# Mutating a minibinder against a PIN domain protein

The target is a PIN domain-containing protein from a Euryarchaeota archaeon, and the sequence shown may be just one domain of it. Its binding site is mostly helical, with a few loop residues, and mixes nonpolar, polar and charged side chains.

Target sequence: MPTKAVLDSNVFLFGFERPRSNSHRILEKLAAGELRGVVTDRIVREVIGYLRKYYGKDLAVQFRGYILSTCDLILEADLDVRSDLVFLVGEKDAGALAAARALGLARLVSTDRDFARAPERRTPREFLVELREKPAPSDE

The starting design is an 88-residue minibinder: KKKVSPTFILILPVFMVLNKVGSSTDEDDVKEAFNEYYNYAKKKYPEINIDNLKEVAEVVKKKIKNSDGDKKKQLKIIYKLFEEEINK

This is the structural model for those sequences.
Amino acid sequence: MPTKAVLDSNVFLFGFERPRSNSHRILEKLAAGELRGVVTDRIVREVIGYLRKYYGKDLAVQFRGYILSTCDLILEADLDVRSDLVFLVGEKDAGALAAARALGLARLVSTDRDFARAPERRTPREFLVELREKPAPSDE
Amino acid sequence: KKKVSPTFILILPVFMVLNKVGSSTDEDDVKEAFNEYYNYAKKKYPEINIDNLKEVAEVVKKKIKNSDGDKKKQLKIIYKLFEEEINK
Repeated sequence: MPTKAVLDSNVFLFGFERPRSNSHRILEKLAAGELRGVVTDRIVREVIGYLRKYYGKDLAVQFRGYILSTCDLILEADLDVRSDLVFLVGEKDAGALAAARALGLARLVSTDRDFARAPERRTPREFLVELREKPAPSDE
Repeated sequence: KKKVSPTFILILPVFMVLNKVGSSTDEDDVKEAFNEYYNYAKKKYPEINIDNLKEVAEVVKKKIKNSDGDKKKQLKIIYKLFEEEINK
């Protein structure tokens, strides 16, 4: 019975680039099937756009395959992204919060402080502690 | 000079193989796909070492426990291929 949570773009990027981070441990749990992620199309575009720019097309394609295999995709066009969510976390981040609420998920994992006002927000470290996992020494 | 996780770089081929072979559980299909993506990863990222292979094999082993049907069979073949690489 895997835990399900919305995962923000910075979890993927931070975890990919920092092998000893809490975000990396989350990516390993996704790969192992111990966690199921939820991502929006905006999150996918942000991750893949970054990887394509800095690591090349082939890596970006492979990472997209990993995300779509380990996460459920929710299109922002299918969500009611209410103005109160935009006010709470900003226009850029409201879609991810809307996805969490539409699915009744208690947790949205992000290293971004812009999500700090949302009660669903967990840092990677906080999320791992709630899963009763030993967190890495990393700050995030 | 970007640093990346060598272990995670090896995780990506696992999912590429699963996507490439679809529902096939033919060992030759899985092996062909594995060799394609694994050899590409090793060529592109020569810093990948045996500890990284062992870490990914453990991730695959956990994924097997959380999988069923054709995916589980495919993952068992992938695990065997990682073990062969580790023992070379």

Every structure and every effect on binding described here comes from computational prediction, not from measurement. Each variant is made from, and compared with, the best design so far, called the template.

1. What does E55R do in the binder's third helix? Predicted affinity increases. The original glutamate sits close to the target's E28, putting two negative charges together, while arginine forms a salt bridge with it. Trading repulsion for attraction is the likely explanation, although the binder's T7 also gains contact with the target's H24. This variant becomes the template.

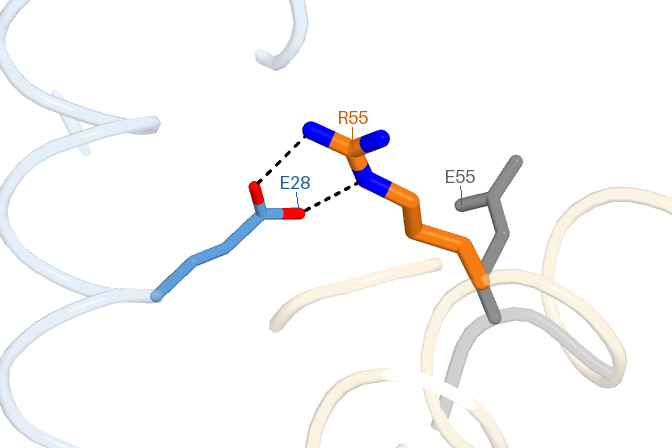
E55R beside the target's E28, with the old side chain in gray, the new one in orange and the target residue in blue. The close-ups each come from a single predicted structure, whose polar contacts are dashed; the text follows the consensus of the predictions, so the two can differ.

2. How do Y40N in helix 2 and K63L in helix 3 fare together? The variant is a poorer predicted binder. Leucine rests against the target's A32 just as lysine does, but the short asparagine loses the tyrosine's contact with the target's D58. The binder's K2 also leaves the target's Y54. Y40N looks the likelier cause, though neither mutation is tested alone.

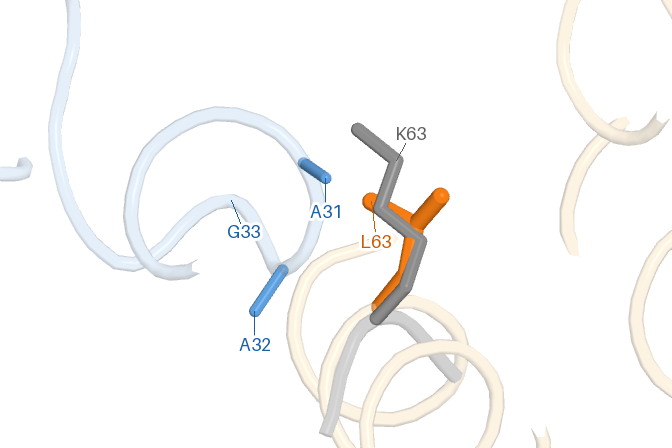
K63L with the target's A31, A32 and G33.

3. What happens with F8Y in helix 1, paired with Y40I? Predicted affinity decreases sharply. The binder's F8 lies among the target's F16, L27, F63 and Y66. Tyrosine keeps these neighbors and hydrogen-bonds to Y66, but the binder's I11 loses the target's A31 and Y66, and I40 does not hold the target's D58. The added hydroxyl may fit this hydrophobic patch badly, with Y40I possibly adding to the cost.

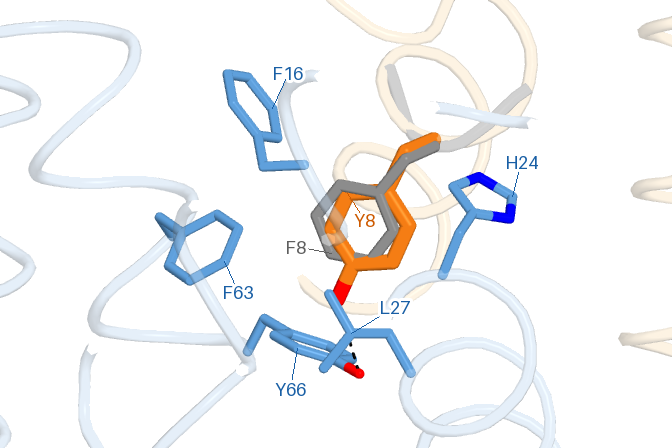
F8Y among the target's F16, H24, L27, F63 and Y66.

4. What about F8E with N66M in helix 3? The pair is computed to be strongly unfavorable. The binder cannot be placed reliably on the target, so its new contacts are unknown. Burying a charge where phenylalanine sat is probably costly, and methionine cannot replace the asparagine's hydrogen bond to the backbone of the target's A32.

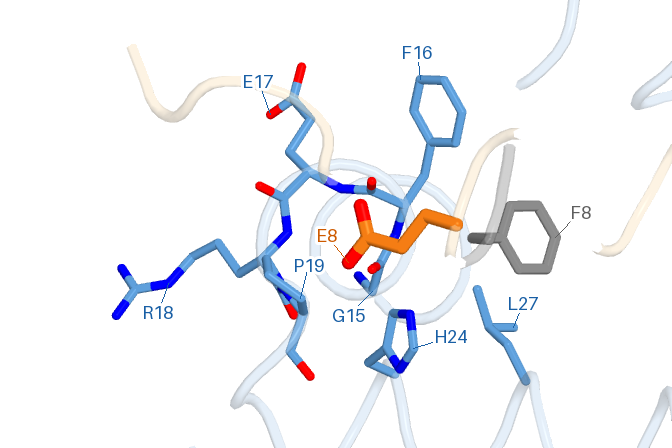
F8E laid onto the template's pose, near the target's F16, H24 and L27.

5. How does the design respond to K44L in helix 2 and K62T in helix 3? Its predicted affinity decreases. The binder's K44 only grazes the target's Y55, and leucine makes no lasting contact. Threonine keeps the lysine's contact with the target's A32 and adds the nearby E34. These small changes do not explain the decline.

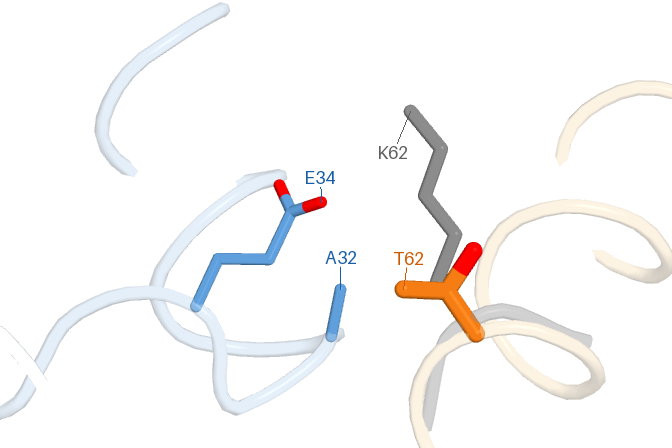
K62T next to the target's A32 and E34.

6. What comes of F8M and P13A, both in helix 1? This variant is a better predicted binder. Methionine keeps the target's F16, L27 and Y66 and exchanges F63 for H24, while the binder's L12 picks up F63. The proline just brushes the target's Q62, and alanine has no steady partner. A flexible nonpolar chain may settle into the patch more easily, and removing a proline may steady the helix, but the two effects cannot be separated. Both mutations join E55R in the template.

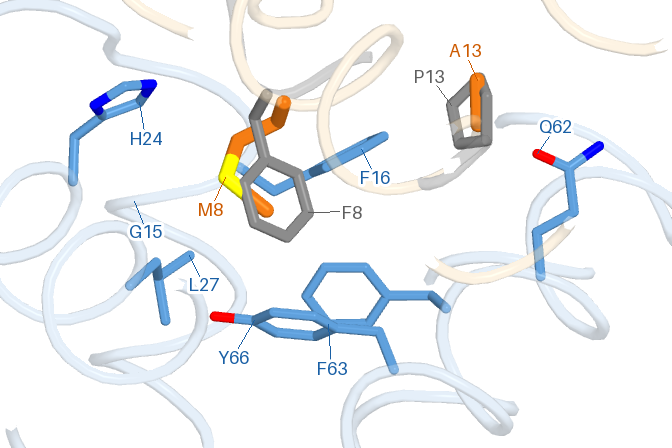
F8M and P13A with target residues including F16, H24, L27, Q62, F63 and Y66.

7. Does K3T in the binder's opening loop, combined with Y40W, change anything? Predicted affinity stays about level. Both original residues touch the target only lightly in this template. T3 makes a backbone hydrogen bond to the target's Y55, while W40 hydrogen-bonds to the target's D58 and leans on its L59. More polar contacts appear elsewhere, but the binder's I9 loses the target's F16, perhaps offsetting the gains. Neither mutation is kept.

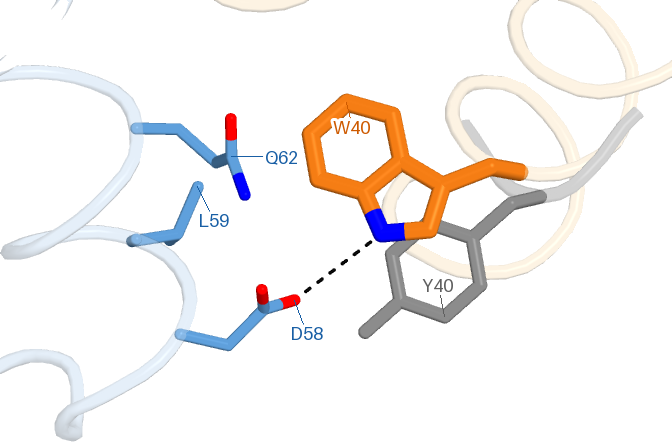
Y40W beside the target's D58, L59 and Q62.

8. What is the effect of M16Q in helix 1 with K71E in helix 4? The pair is computed to be roughly neutral. Glutamine lies against the target's Q62 as methionine does, and binder position 71 has no steady target contact with either charge. The template stays as it is.

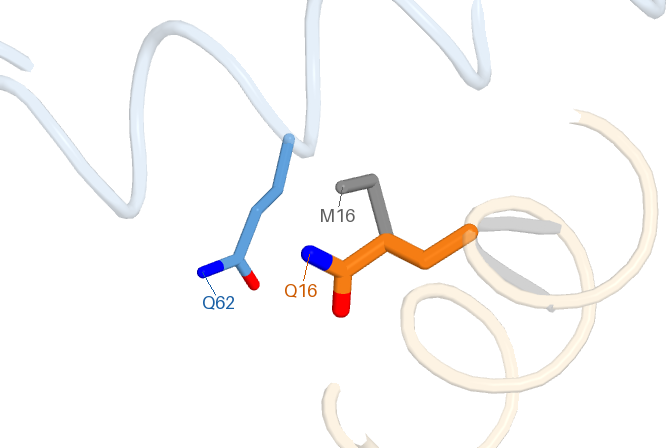
M16Q against the target's Q62.

9. What does I11Q in helix 1 do alone? It causes a large decrease in predicted affinity. Isoleucine fits against the target's A31 and Y66, whereas glutamine offers only a hydrogen bond to Y66. Contacts around the target's H24 also rearrange, and its hydrogen bond with the binder's S5 disappears. The loss belongs to this one mutation and suggests that a polar bond cannot substitute for nonpolar packing here.

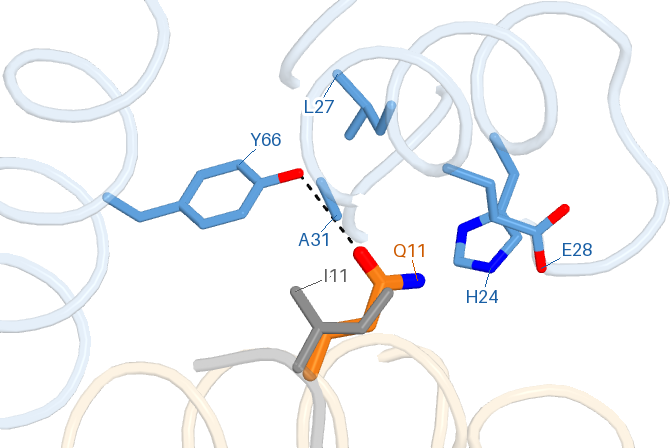
I11Q with the target's H24, L27, E28, A31 and Y66.

10. What if R55E restores the original glutamate, alongside E83K in helix 4? Predicted affinity hardly moves. The salt bridge with the target's E28 gives way to like charges again, and binder position 83 stays off the interface. Given the first variant, the contacts do not explain this. The charge at 55 may matter less in this template, or E83K may compensate from a distance. The template retains R55.

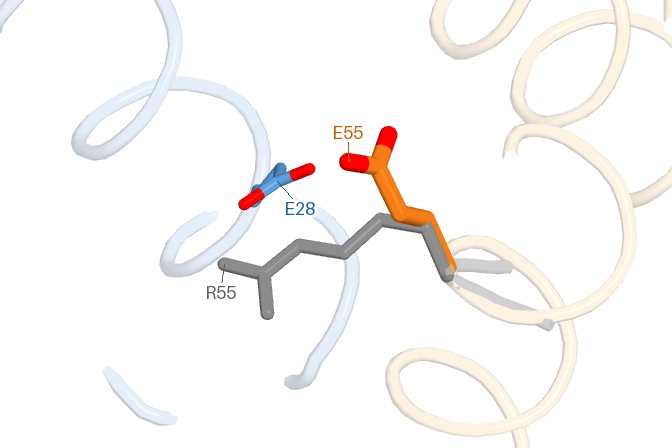
R55E near the target's E28.

11. How do K2V in the opening loop and M8S fare? They make a much poorer predicted binder. Serine still touches the target's F16 and hydrogen-bonds to its H24, but gives up L27 and Y66, probably leaving the hydrophobic patch underfilled. Valine meets the target's E17 in place of Y50 and Y55, losing the lysine's hydrogen bond to Y50. Either mutation could contribute.

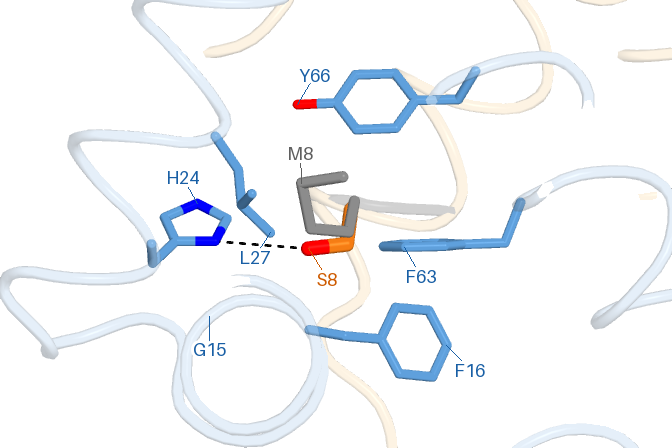
M8S among target residues including F16, H24, L27 and Y66.

12. What follows from L12E in helix 1 with K63D? Predicted affinity decreases steeply, and the binder adopts a different pose. Leucine nestles against the target's Q62, F63 and Y66, while glutamate only skims the surface. Binder residue 63 moves from the target's A32 to its G56–L59 stretch, making backbone hydrogen bonds but approaching the like charge of D58. A charge at binder position 12 plausibly disrupts the original fit, though K63D may share the blame.

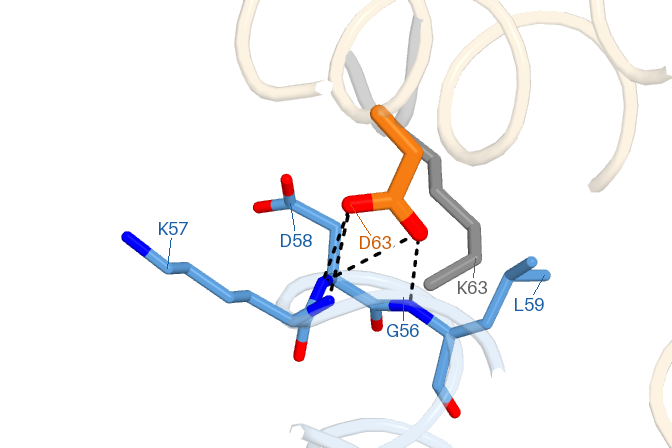
K63D near the target's G56, K57, D58 and L59, with the old binder laid onto the new pose.

13. Where do V4S in the opening loop and N66H leave the design? It is about as good a predicted binder as before. Serine keeps the target's F16 but loses its Y55. Histidine gives up the hydrogen bond to the backbone of the target's A32, stays beside G33 and reaches E34. The lost contacts appear dispensable or replaceable, and the template is unchanged.

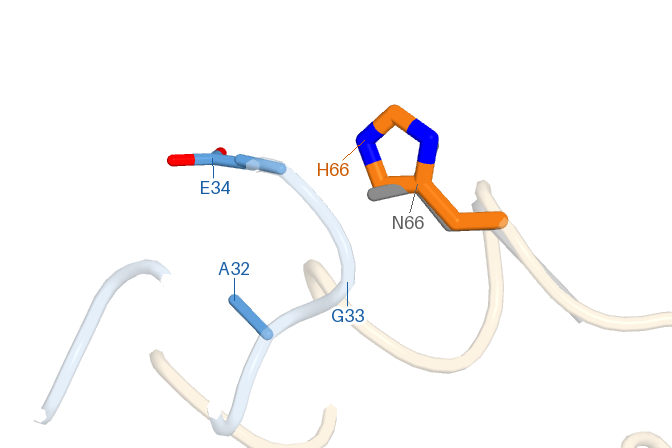
N66H beside the target's A32, G33 and E34.

14. What do M16H and K63Y bring? There is little change in predicted affinity. Histidine stays against the target's Q62 and adds a hydrogen bond to it, while tyrosine takes over the lysine's contact with the target's A32. Elsewhere, the binder's I9 loses the target's F16. Both positions seem to have room for a ring, but neither mutation is carried forward.

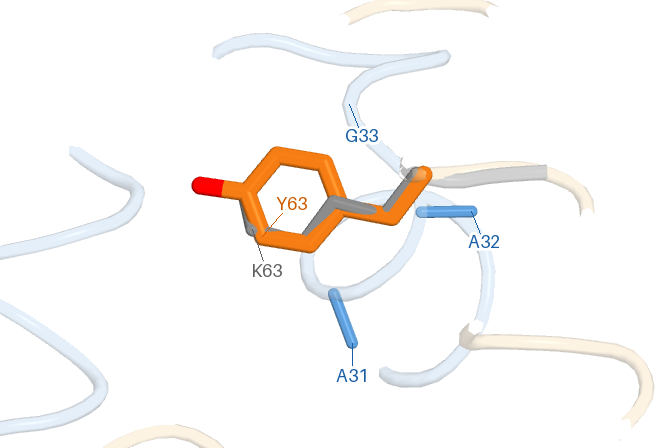
K63Y with the target's A31, A32 and G33.

15. What happens when neighboring lysines are replaced through K62I and K63E? The computed effect is close to neutral. Both new residues still meet the target's A32, with isoleucine also reaching its E34 and glutamate its A31. The binder's R55 and V59 lose some contact with the target's E28. Positive charge seems unnecessary at these two positions, though the template keeps its lysines.

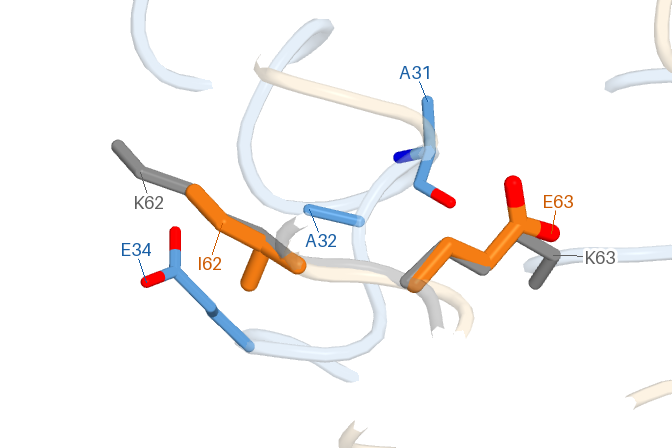
K62I and K63E near the target's A31, A32 and E34.

16. How does helix 1 take L12Q and F15W? The combination is computed to be unfavorable. Glutamine hydrogen-bonds to the target's Q62 but loses the leucine's contacts with its F63 and Y66. Tryptophan keeps the target's A31, S69 and T70 yet also loses Y66, and the binder's I9 leaves the target's F16. Reduced packing against these aromatic rings is a likely cause, with each mutation's share unknown.

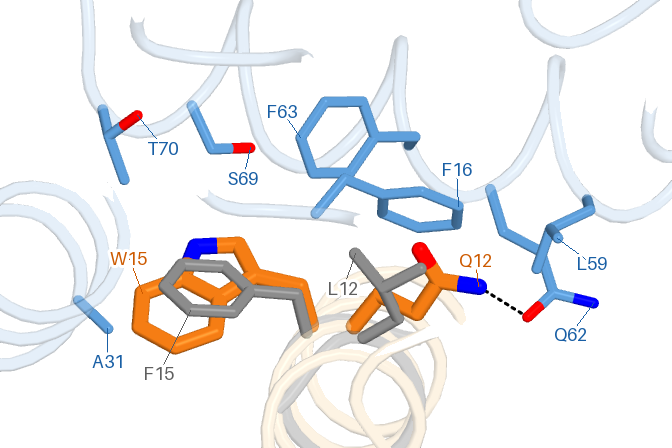
L12Q and F15W with target residues including A31, Q62, F63, S69 and T70.

17. Does N52H in helix 3 make a difference? Predicted affinity is essentially unchanged. Neither side chain has a stable contact with the target. The binder's R55 gains hydrogen bonds to the target's H24 and the backbone of its P19, while losing its packing against E28. The template keeps N52.

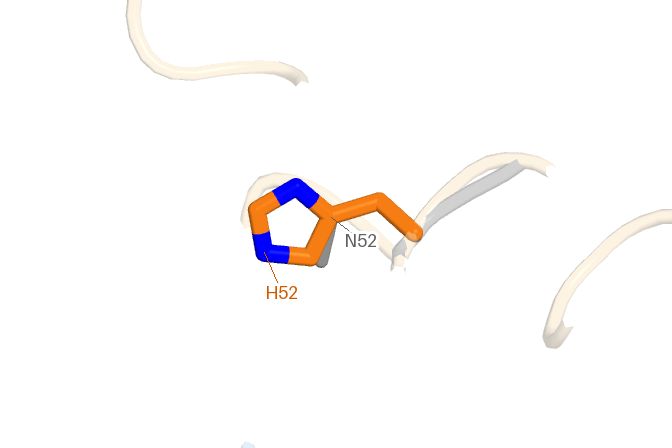
N52H, with no target residue close enough to be drawn.

18. What does M16Q do by itself? It leaves predicted affinity about the same. Glutamine again takes the methionine's place against the target's Q62, while the binder's R55 comes near the like charge of the target's R25. Together with variant 8, this suggests that binder position 16 accepts a polar side chain without help from K71E. The mutation is not kept.

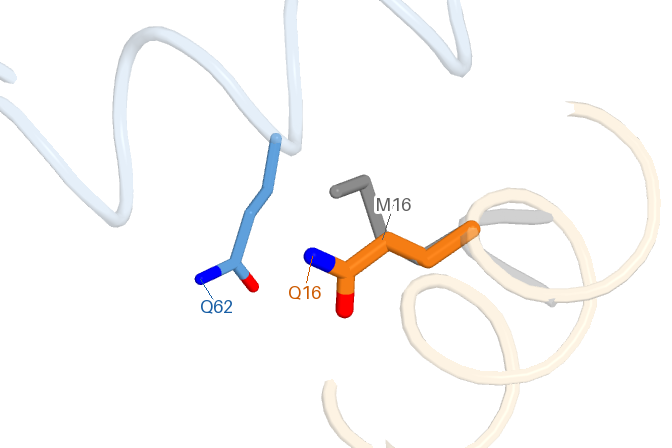
M16Q next to the target's Q62.

The best design overall carries F8M, P13A and E55R. It is a far better predicted binder than the starting design, and its interface is modelled with confidence.

Final sequence: KKKVSPTMILILAVFMVLNKVGSSTDEDDVKEAFNEYYNYAKKKYPEINIDNLKRVAEVVKKKIKNSDGDKKKQLKIIYKLFEEEINK

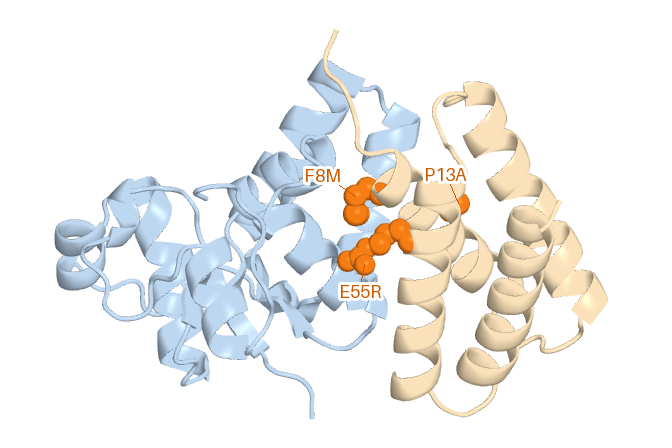
The whole final complex, with the target in pale blue, the binder in pale orange and the side chains that differ from the start as orange spheres.

Against this target, the predictions favor a nonpolar face on the binder's first helix, covering the target's F16, L27, A31, F63 and Y66. The binder's M8, I11, L12 and F15 carry that interface. Position 8 does best with methionine, accompanied by alanine in place of proline at 13. The evidence for a hydrophobic side chain is cleanest at 11, since leucine at 12 and phenylalanine at 15 are only changed in double mutants.

Around this core, arginine at binder position 55 complements the target's E28, although its predicted benefit may depend on the rest of the sequence. A large aromatic residue at binder position 40 appears safer than a smaller side chain, and the binder's S5 supplies hydrogen bonds to the target's F16 and H24, though it is never mutated. Binder positions 16 and 63 accept quite varied side chains, with no computed gain.

The main thing to avoid is a polar or charged group at binder position 8, 11 or 12. Every variant with one is a poorer predicted binder, even when the new side chain forms a hydrogen bond with the target.